Mutational analysis of an antibody Fv designed against AF_0905

The target was the UPF0292 protein AF_0905 from Archaeoglobus fulgidus.

Target sequence: MEDYKPFFEAIDELKEKSENGWVVVVEGKKDVRSLRAIGVSGEIVVFTGYASTADTLKDRKVIILTDSDAKGMEIEKGLVEALKTYGKIPDVEIKRKIFSNVRKEISKVEEISAFYEKISGIEL

Starting Fv, with each chain numbered sequentially: VH: EVQLVQSGAEVKKPGSSVKVSCKASGGTFSDYAISWVRQAPGQGLEWMGRIIPIFGDANYAQKFQGRVTITADESTSTAYMELSSLRSEDTAVYYCAREGYYESGKTYYFDYWGQGTLVTVSS VL: NFMLTQPHSVSESPGKTVTISCTRSSGSIADNYVKWYQQRPGSAPTTVIYEDNQRPSGVPDRFSGSIDSSSNSASLTISGLKTEDEADYYCQSYDSSTYHWVFGGGTKLTVL

The two are predicted to dock like this:
Amino acid sequence: MEDYKPFFEAIDELKEKSENGWVVVVEGKKDVRSLRAIGVSGEIVVFTGYASTADTLKDRKVIILTDSDAKGMEIEKGLVEALKTYGKIPDVEIKRKIFSNVRKEISKVEEISAFYEKISGIEL
Amino acid sequence: EVQLVQSGAEVKKPGSSVKVSCKASGGTFSDYAISWVRQAPGQGLEWMGRIIPIFGDANYAQKFQGRVTITADESTSTAYMELSSLRSEDTAVYYCAREGYYESGKTYYFDYWGQGTLVTVSS
Amino acid sequence: NFMLTQPHSVSESPGKTVTISCTRSSGSIADNYVKWYQQRPGSAPTTVIYEDNQRPSGVPDRFSGSIDSSSNSASLTISGLKTEDEADYYCQSYDSSTYHWVFGGGTKLTVL
Repeated sequence: MEDYKPFFEAIDELKEKSENGWVVVVEGKKDVRSLRAIGVSGEIVVFTGYASTADTLKDRKVIILTDSDAKGMEIEKGLVEALKTYGKIPDVEIKRKIFSNVRKEISKVEEISAFYEKISGIEL
Repeated sequence: EVQLVQSGAEVKKPGSSVKVSCKASGGTFSDYAISWVRQAPGQGLEWMGRIIPIFGDANYAQKFQGRVTITADESTSTAYMELSSLRSEDTAVYYCAREGYYESGKTYYFDYWGQGTLVTVSS
Repeated sequence: NFMLTQPHSVSESPGKTVTISCTRSSGSIADNYVKWYQQRPGSAPTTVIYEDNQRPSGVPDRFSGSIDSSSNSASLTISGLKTEDEADYYCQSYDSSTYHWVFGGGTKLTVL
């Protein structure tokens, strides 16, 4: 029997930070739709390039929520580096918390809403 | 308009090294990864590796690990590929290509290509 | 790691339709979007299909792409074949675990 309590706690932390002005960076439009479906209400920005995305976010509190795979990690590393030039340290830990206990089932942000519905029984 | 202009053709002896340049213009160099792809005469395309210029880290195909070094210079908007310990089978056209990013579902593909650089390895 | 297998060559007459297949050896063809490149002799490749079935601006609508999950393959279809379509065609995808690009072996299209 899988224990999904850490997953739900990470989702709650994400939603709370989003409500308190943190901007979430994702890889694509399907990720935005997935996060909206589970109740992430704050600003979500889609990655459009390392320097350009970082410049848009240089004065903001940032959560990086790219996919939990090699491509998503490469984008995360590049954005962390680009934001560092503005003295900004983005939150990369929420992504780790979300995926660490469910990596066998999902690896993409776009999969979160369907998975959430499946394991919670809550229709979204 | 985005352009990738590569250095000229080279003739090399076995055992030597070659360094090919790829100068980008018409876009934001630090937004994109640059990949290197080669094509031996009469053969298909073969991905060698890529660099993310703003990060400065490169990722290599396993076949080329240990012989290829990919670097970038943001100040000149130029990427470089160096291949060492050259053999006759390294004779090929070497291309640089930009990895484009699109919102439509995490679409990534080579949206702009350099003109190619012929490297001939002969004894 | 997986391979993308294409027929070595195909040929067809002007005005007819040709289909070029791209079969993935392991894992699902649907895991990552498939791209198609056209390469004329002496030139760098150019993109004719991305996101499995989308055309970049300037690519004629007689070029189309599709995915067949049952055969684990992608297809490039060219209708109304023109002599200018004579070229090499490559499919491309990537390995999600390494983010390494994989090209198909290429298909030479001859227009007779």

Nothing was tested in the laboratory, and all structures and effects on binding are computational predictions.

Round 1 introduced light H100G into the starting design, at a CDR-L3 histidine that had no stable contact with the target. The mutation was predicted to impair binding. The glycine made no stable contact either, but light D31, Y33 and Y94 lost their interactions with target K108, K30 and K71, respectively, while the heavy chain gained salt bridges to target K71 and K77. The effect was presumably indirect, and the starting design remained the current lead.

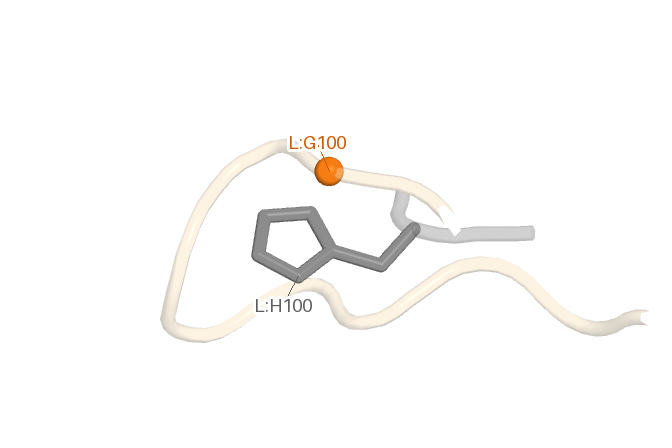
Light H100G, with the old side chain in gray and the new one in orange; target residues, blue in close-ups, are too distant to appear here. Dashes in these pictures mark polar contacts in a single prediction; the discussion ignores those that don't recur across predictions.

Round 2 tested heavy Y108K in CDR-H3, where the tyrosine hydrogen-bonded to target E27 and lay against target K71 and I75. The variant was predicted to bind far worse and was discarded. It could not be placed on the target with confidence, so the contacts of the lysine were unknown. A flexible, positively charged side chain was probably a poor substitute for a broad aromatic ring beside a target lysine and isoleucine.

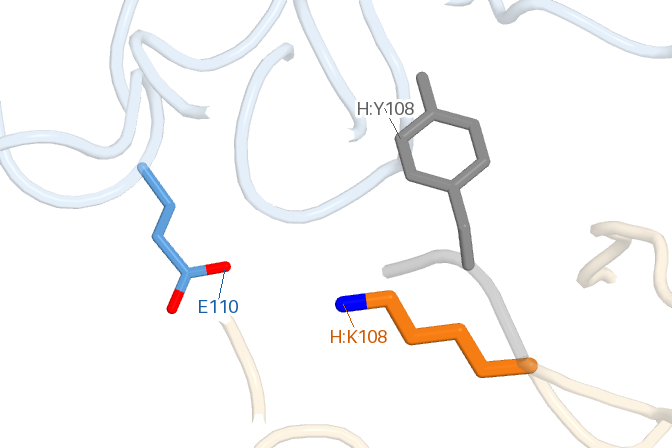
Heavy Y108K near target E110, with the previous binder superimposed on the new pose.

Round 3 combined heavy E103G in CDR-H3 with light N32D in CDR-L1. The glutamate had rested against target K29 and shared a backbone hydrogen bond with it, while the asparagine only grazed target K108. The pair was predicted to improve binding, and this variant became the current lead. Heavy G103 brushed target E27, G28 and K29, and light D32 had no persistent partner. Elsewhere, heavy D57 gained a salt bridge to target K77 and heavy Y101 a hydrogen bond to the backbone of target E27, although CDR-L1 lost its hydrogen bonds to the target. Glycine may have let the heavy loop settle differently, but neither mutation was tested alone.

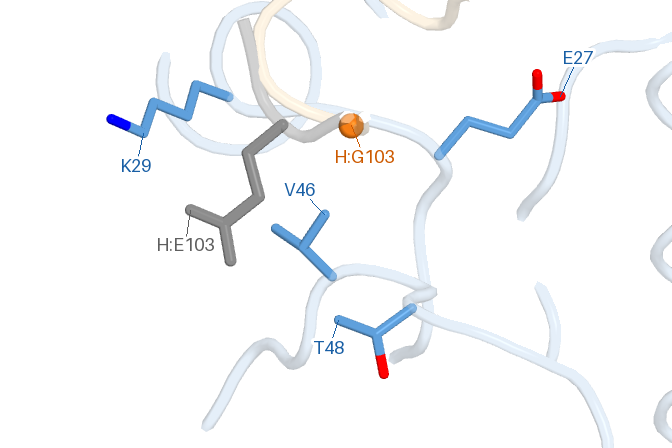
Heavy E103G with target E27, K29, V46 and T48.

Round 4 made heavy Y108H, replacing a tyrosine that in the current lead leaned on target K71. This was predicted to diminish binding greatly and was not kept. The histidine still touched target K71, but the interactions that heavy D57 and Y101 had just gained disappeared, and heavy E99 came close to the like-charged target E74. New hydrogen bonds to target Y50 and G28 apparently did not compensate. Together with round 2, this suggested that the position needed a larger, more hydrophobic ring.

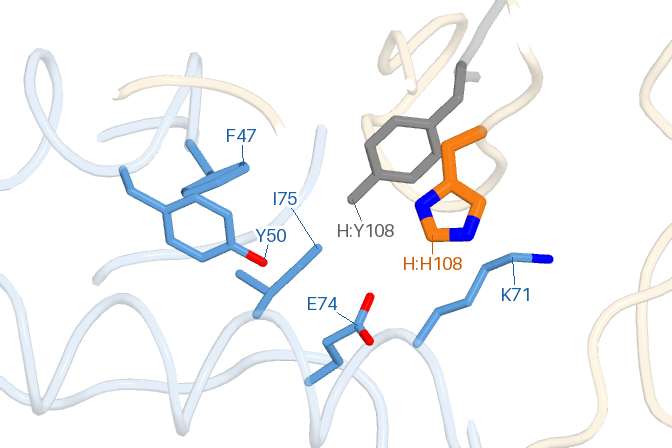
Heavy Y108H with target F47, Y50, K71, E74 and I75.

Round 5 brought together heavy F55Y, heavy K106R and light T98L. Heavy F55, in CDR-H2, lay against target K77 and G78. Heavy K106, in CDR-H3, contacted target E27 and G28 and formed salt bridges with an acidic cluster of target D31, D67 and E110. Light T98, in CDR-L3, had no consistent contact. The combination was a much poorer predicted binder and was dropped. Heavy Y55 additionally reached target E81, heavy R106 kept the salt bridges but approached the positive target K108, and light L98 found no stable partner. Heavy I52 also lost contact with target E74. Charge repulsion may have contributed, but the contacts did not clearly explain so large a loss.

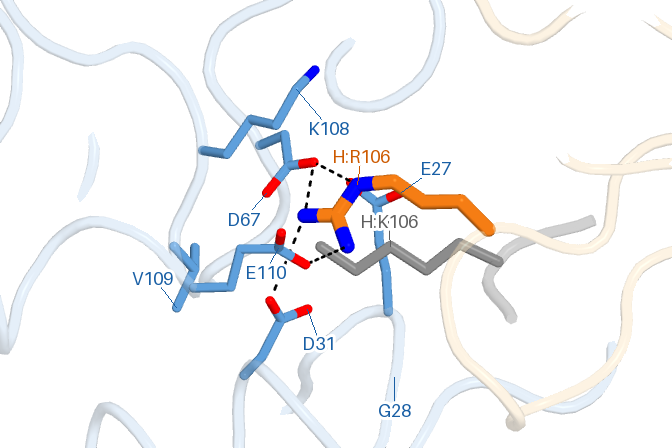
Heavy K106R with target E27, G28, D31, D67, K108 and E110.

Round 6 examined heavy D57E, at the CDR-H2 aspartate paired with target K77. Predicted binding was essentially unchanged, and the current lead was retained. Glutamate formed the same salt bridge, suggesting that the flexible target lysine could accommodate an acid of either length.

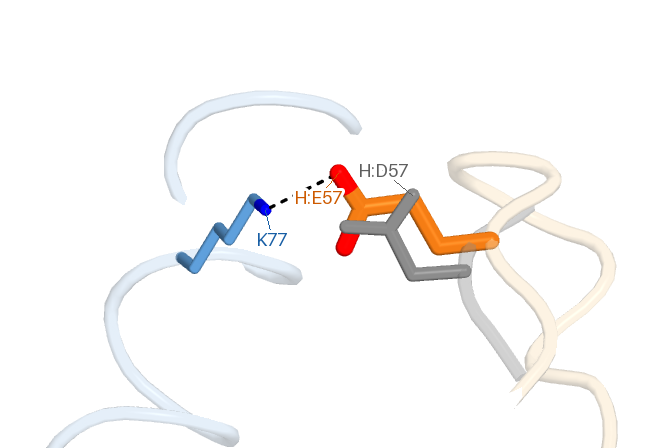
Heavy D57E beside target K77.

Round 7 introduced heavy A33H in CDR-H1, where the alanine made no lasting contact with the target. The mutation was predicted to boost binding and was carried forward. The histidine lay against target Y50 and hydrogen-bonded to it. Heavy Y108 also gained a hydrogen bond to that tyrosine, while heavy D31 lost its backbone-to-backbone bond there. A polar ring probably filled space that the methyl group had left empty, complementing both the aromatic and the polar character of the target tyrosine.

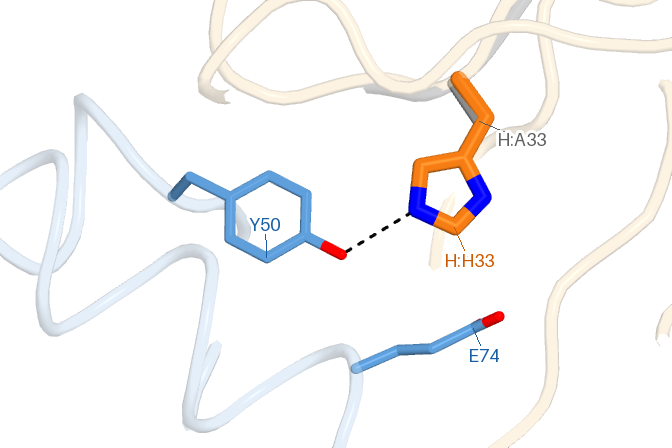
Heavy A33H with target Y50 and E74.

Round 8 applied heavy D57E, heavy K106R and light H100G. Beforehand, heavy D57 paired with target K77, heavy K106 engaged target E27, G28, the acidic cluster and the backbone of target K71, and light H100 had no regular partner. The variant was predicted to bind about as well as the current lead and was not adopted. The salt bridges survived, heavy R106 again approached target K108, and light G100 remained unengaged, while light Y94 regained contact with target K71. The penalty seen for light H100G in round 1 was perhaps offset here, or specific to the starting design.

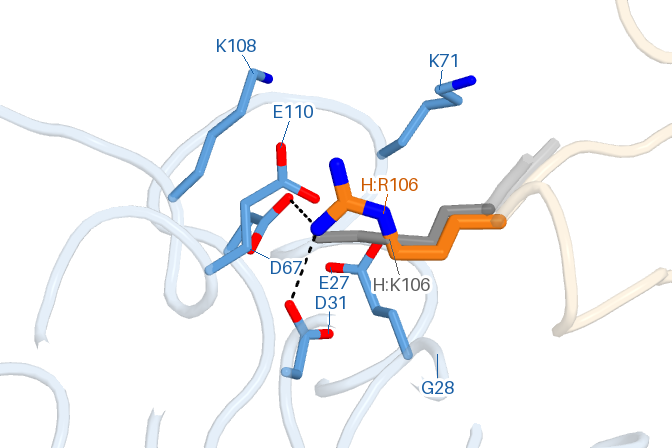
Heavy K106R among target E27, G28, D31, D67, K71, K108 and E110.

Round 9 retested heavy D57E alone, now alongside heavy H33, with the aspartate still bridging to target K77. The predicted effect on binding was negligible, and the current lead stood. Glutamate preserved the salt bridge, consistent with charge mattering more than length. Heavy Y108 lost its hydrogen bond to target Y50 at no evident cost.

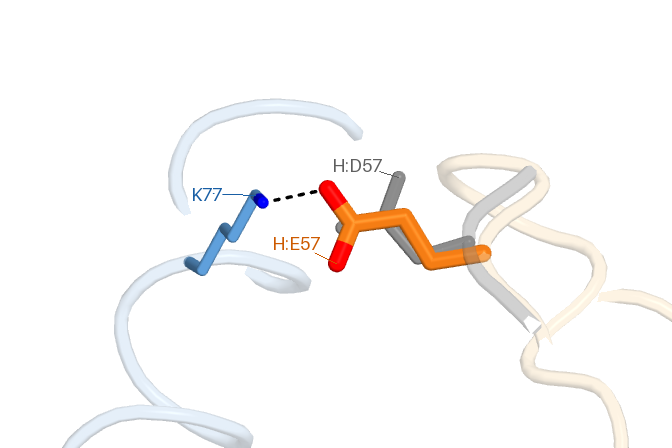
Heavy D57E and target K77.

Round 10 combined heavy T28Q, S30Y and D57Q. In CDR-H1, heavy T28 lightly touched target A51 and S52, and heavy S30 skimmed target Y50 and A51; heavy D57 held its salt bridge to target K77. This design was expected to be a weaker binder and was set aside. Heavy Q28 rested on target A51 and hydrogen-bonded to target S52, but heavy Y30 stayed marginal despite its bulk. Heavy Q57 made only a hydrogen bond to target K77. Loss of the charge pair was a plausible cause, although it could not be separated from the CDR-H1 changes.

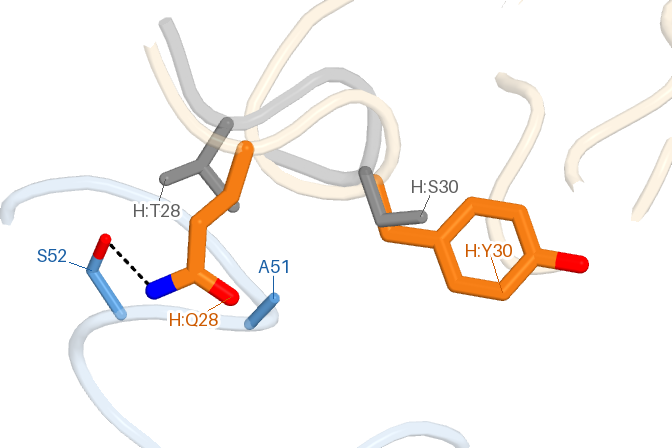
Heavy T28Q and S30Y with target A51 and S52.

Round 11 paired heavy F55Y with heavy D57E. Both original residues contacted target K77, and the phenylalanine also covered target G78. The variant was a comparable predicted binder and did not replace the current lead. The tyrosine extended to target E81, the glutamate kept the salt bridge, and light Y94 engaged target K71 and E74. These gains may have been balanced by light K35 approaching the like-charged target K71 and by heavy K106 losing its backbone hydrogen bond with that residue.

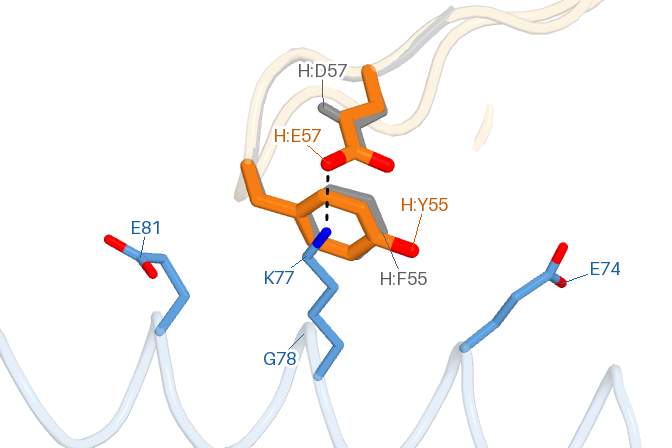
Heavy F55Y and D57E with target E74, K77, G78 and E81.

Round 12 combined heavy F55Y, D57E, K106R and Y108W with light H100G. In the current lead, heavy F55 and D57 met target K77, heavy K106 reached the acidic cluster, heavy Y108 hydrogen-bonded to target Y50, and light H100 lacked a stable contact. The variant was predicted to bind better and became the current lead with all five mutations. Heavy W108 lay against target F47 and Y50. Heavy R106 left the acidic cluster, ran along target E27, G28 and V46, and hydrogen-bonded to the backbone of target F47. Heavy Y55 added target E81, heavy E57 kept its salt bridge, light G100 stayed unengaged, and light Y94 hydrogen-bonded to target E74. The tryptophan plausibly suited the aromatic patch, and it was the only mutation absent from the neutral combinations of rounds 8 and 11. It was not isolated, however, so the gain belonged to the set.

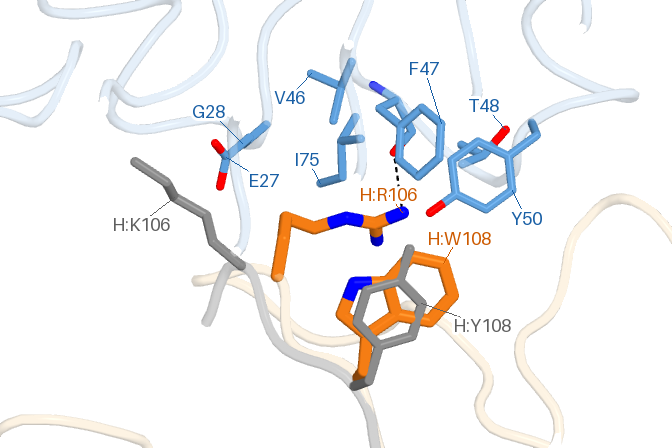
Heavy K106R and Y108W with target E27, G28, V46, F47, Y50 and I75.

Round 13 tested heavy H33Y with heavy R50A. The histidine contacted and hydrogen-bonded to target Y50, and the CDR-H2 arginine formed a salt bridge with target E74. The pair was predicted to impair binding severely and was rejected. No reliable binding arrangement emerged from which to read new contacts. Alanine could not supply the salt bridge, and tyrosine may have crowded target Y50; either or both could have been responsible.

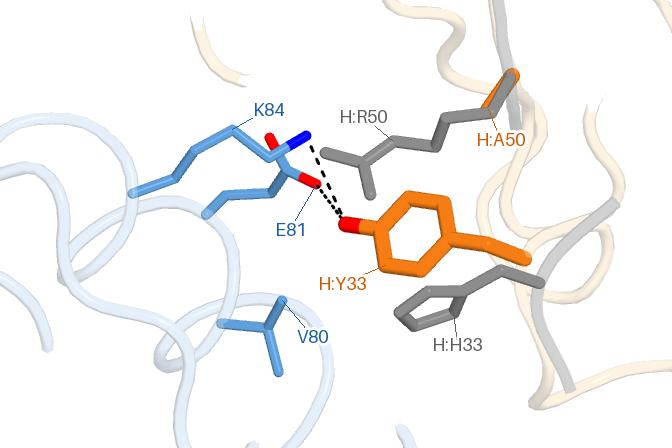
Heavy H33Y and R50A with target V80, E81 and K84, the previous binder being superimposed on the new pose.

Round 14 made heavy I54V in CDR-H2, where the isoleucine sat against target Y50, G78 and A82. Binding was predicted to stay about the same, and isoleucine was retained. Valine reached the same residues, suggesting that a slightly smaller branched side chain sufficed, although heavy Y55 lost contact with target E81, as did light Y94 and Y99 with target E74.

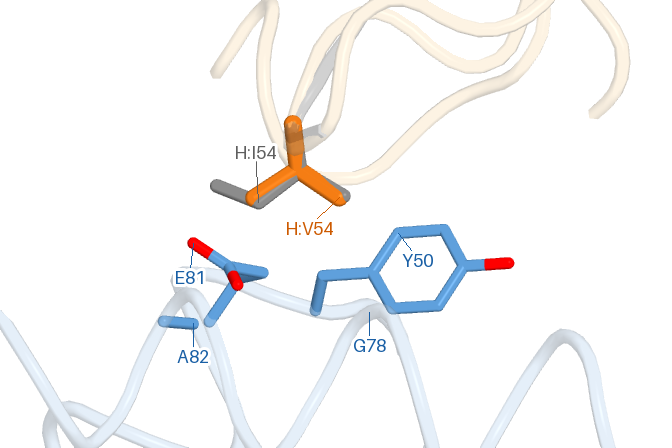
Heavy I54V with target Y50, G78, E81 and A82.

The best design overall came from round 12. It carried heavy A33H, F55Y, D57E, E103G, K106R and Y108W, together with light N32D and H100G. Its interface was modelled with confidence, and it was expected to be a much stronger binder than the starting Fv.

Final Fv: VH: EVQLVQSGAEVKKPGSSVKVSCKASGGTFSDYHISWVRQAPGQGLEWMGRIIPIYGEANYAQKFQGRVTITADESTSTAYMELSSLRSEDTAVYYCAREGYYGSGRTWYFDYWGQGTLVTVSS VL: NFMLTQPHSVSESPGKTVTISCTRSSGSIADDYVKWYQQRPGSAPTTVIYEDNQRPSGVPDRFSGSIDSSSNSASLTISGLKTEDEADYYCQSYDSSTYGWVFGGGTKLTVL

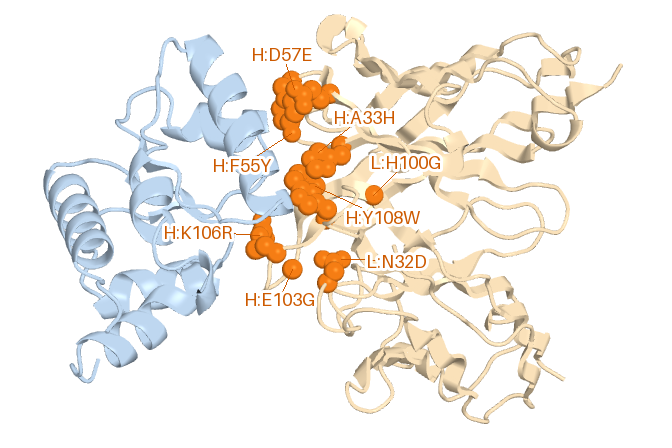
The whole final complex, with the target in pale blue, the binder in pale orange and side chains that differ from the start as orange spheres.

Overall, the predictions favored a binder that surrounded target F47 and Y50 with rings and hydrophobic side chains. Histidine at heavy 33 had the clearest individual support. It was joined by a large aromatic residue at heavy 108, by heavy Y101 and I52, and by isoleucine or valine at heavy 54. Nearby, heavy D31 hydrogen-bonded to the target backbone from Y50 to S52, and the long side chain of heavy R106 reached the backbone of target F47 from a loop containing heavy G103.

Along the target helix bearing K71, E74 and K77, the favored design supplied opposite charges through light D32, heavy R50 and an acid at heavy 57, respectively, with aspartate and glutamate serving about equally at the last position. Phenylalanine or tyrosine at heavy 55, with light Y94 and Y99, covered the same helix. The predictions disfavored lysine or histidine at heavy 108, and light H100G alone in the starting design. They also disfavored the combinations that neutralized heavy 57 while enlarging heavy 28 and 30, replaced heavy H33 and R50 together, or included light T98L, although no single mutation in those sets was shown to be the cause.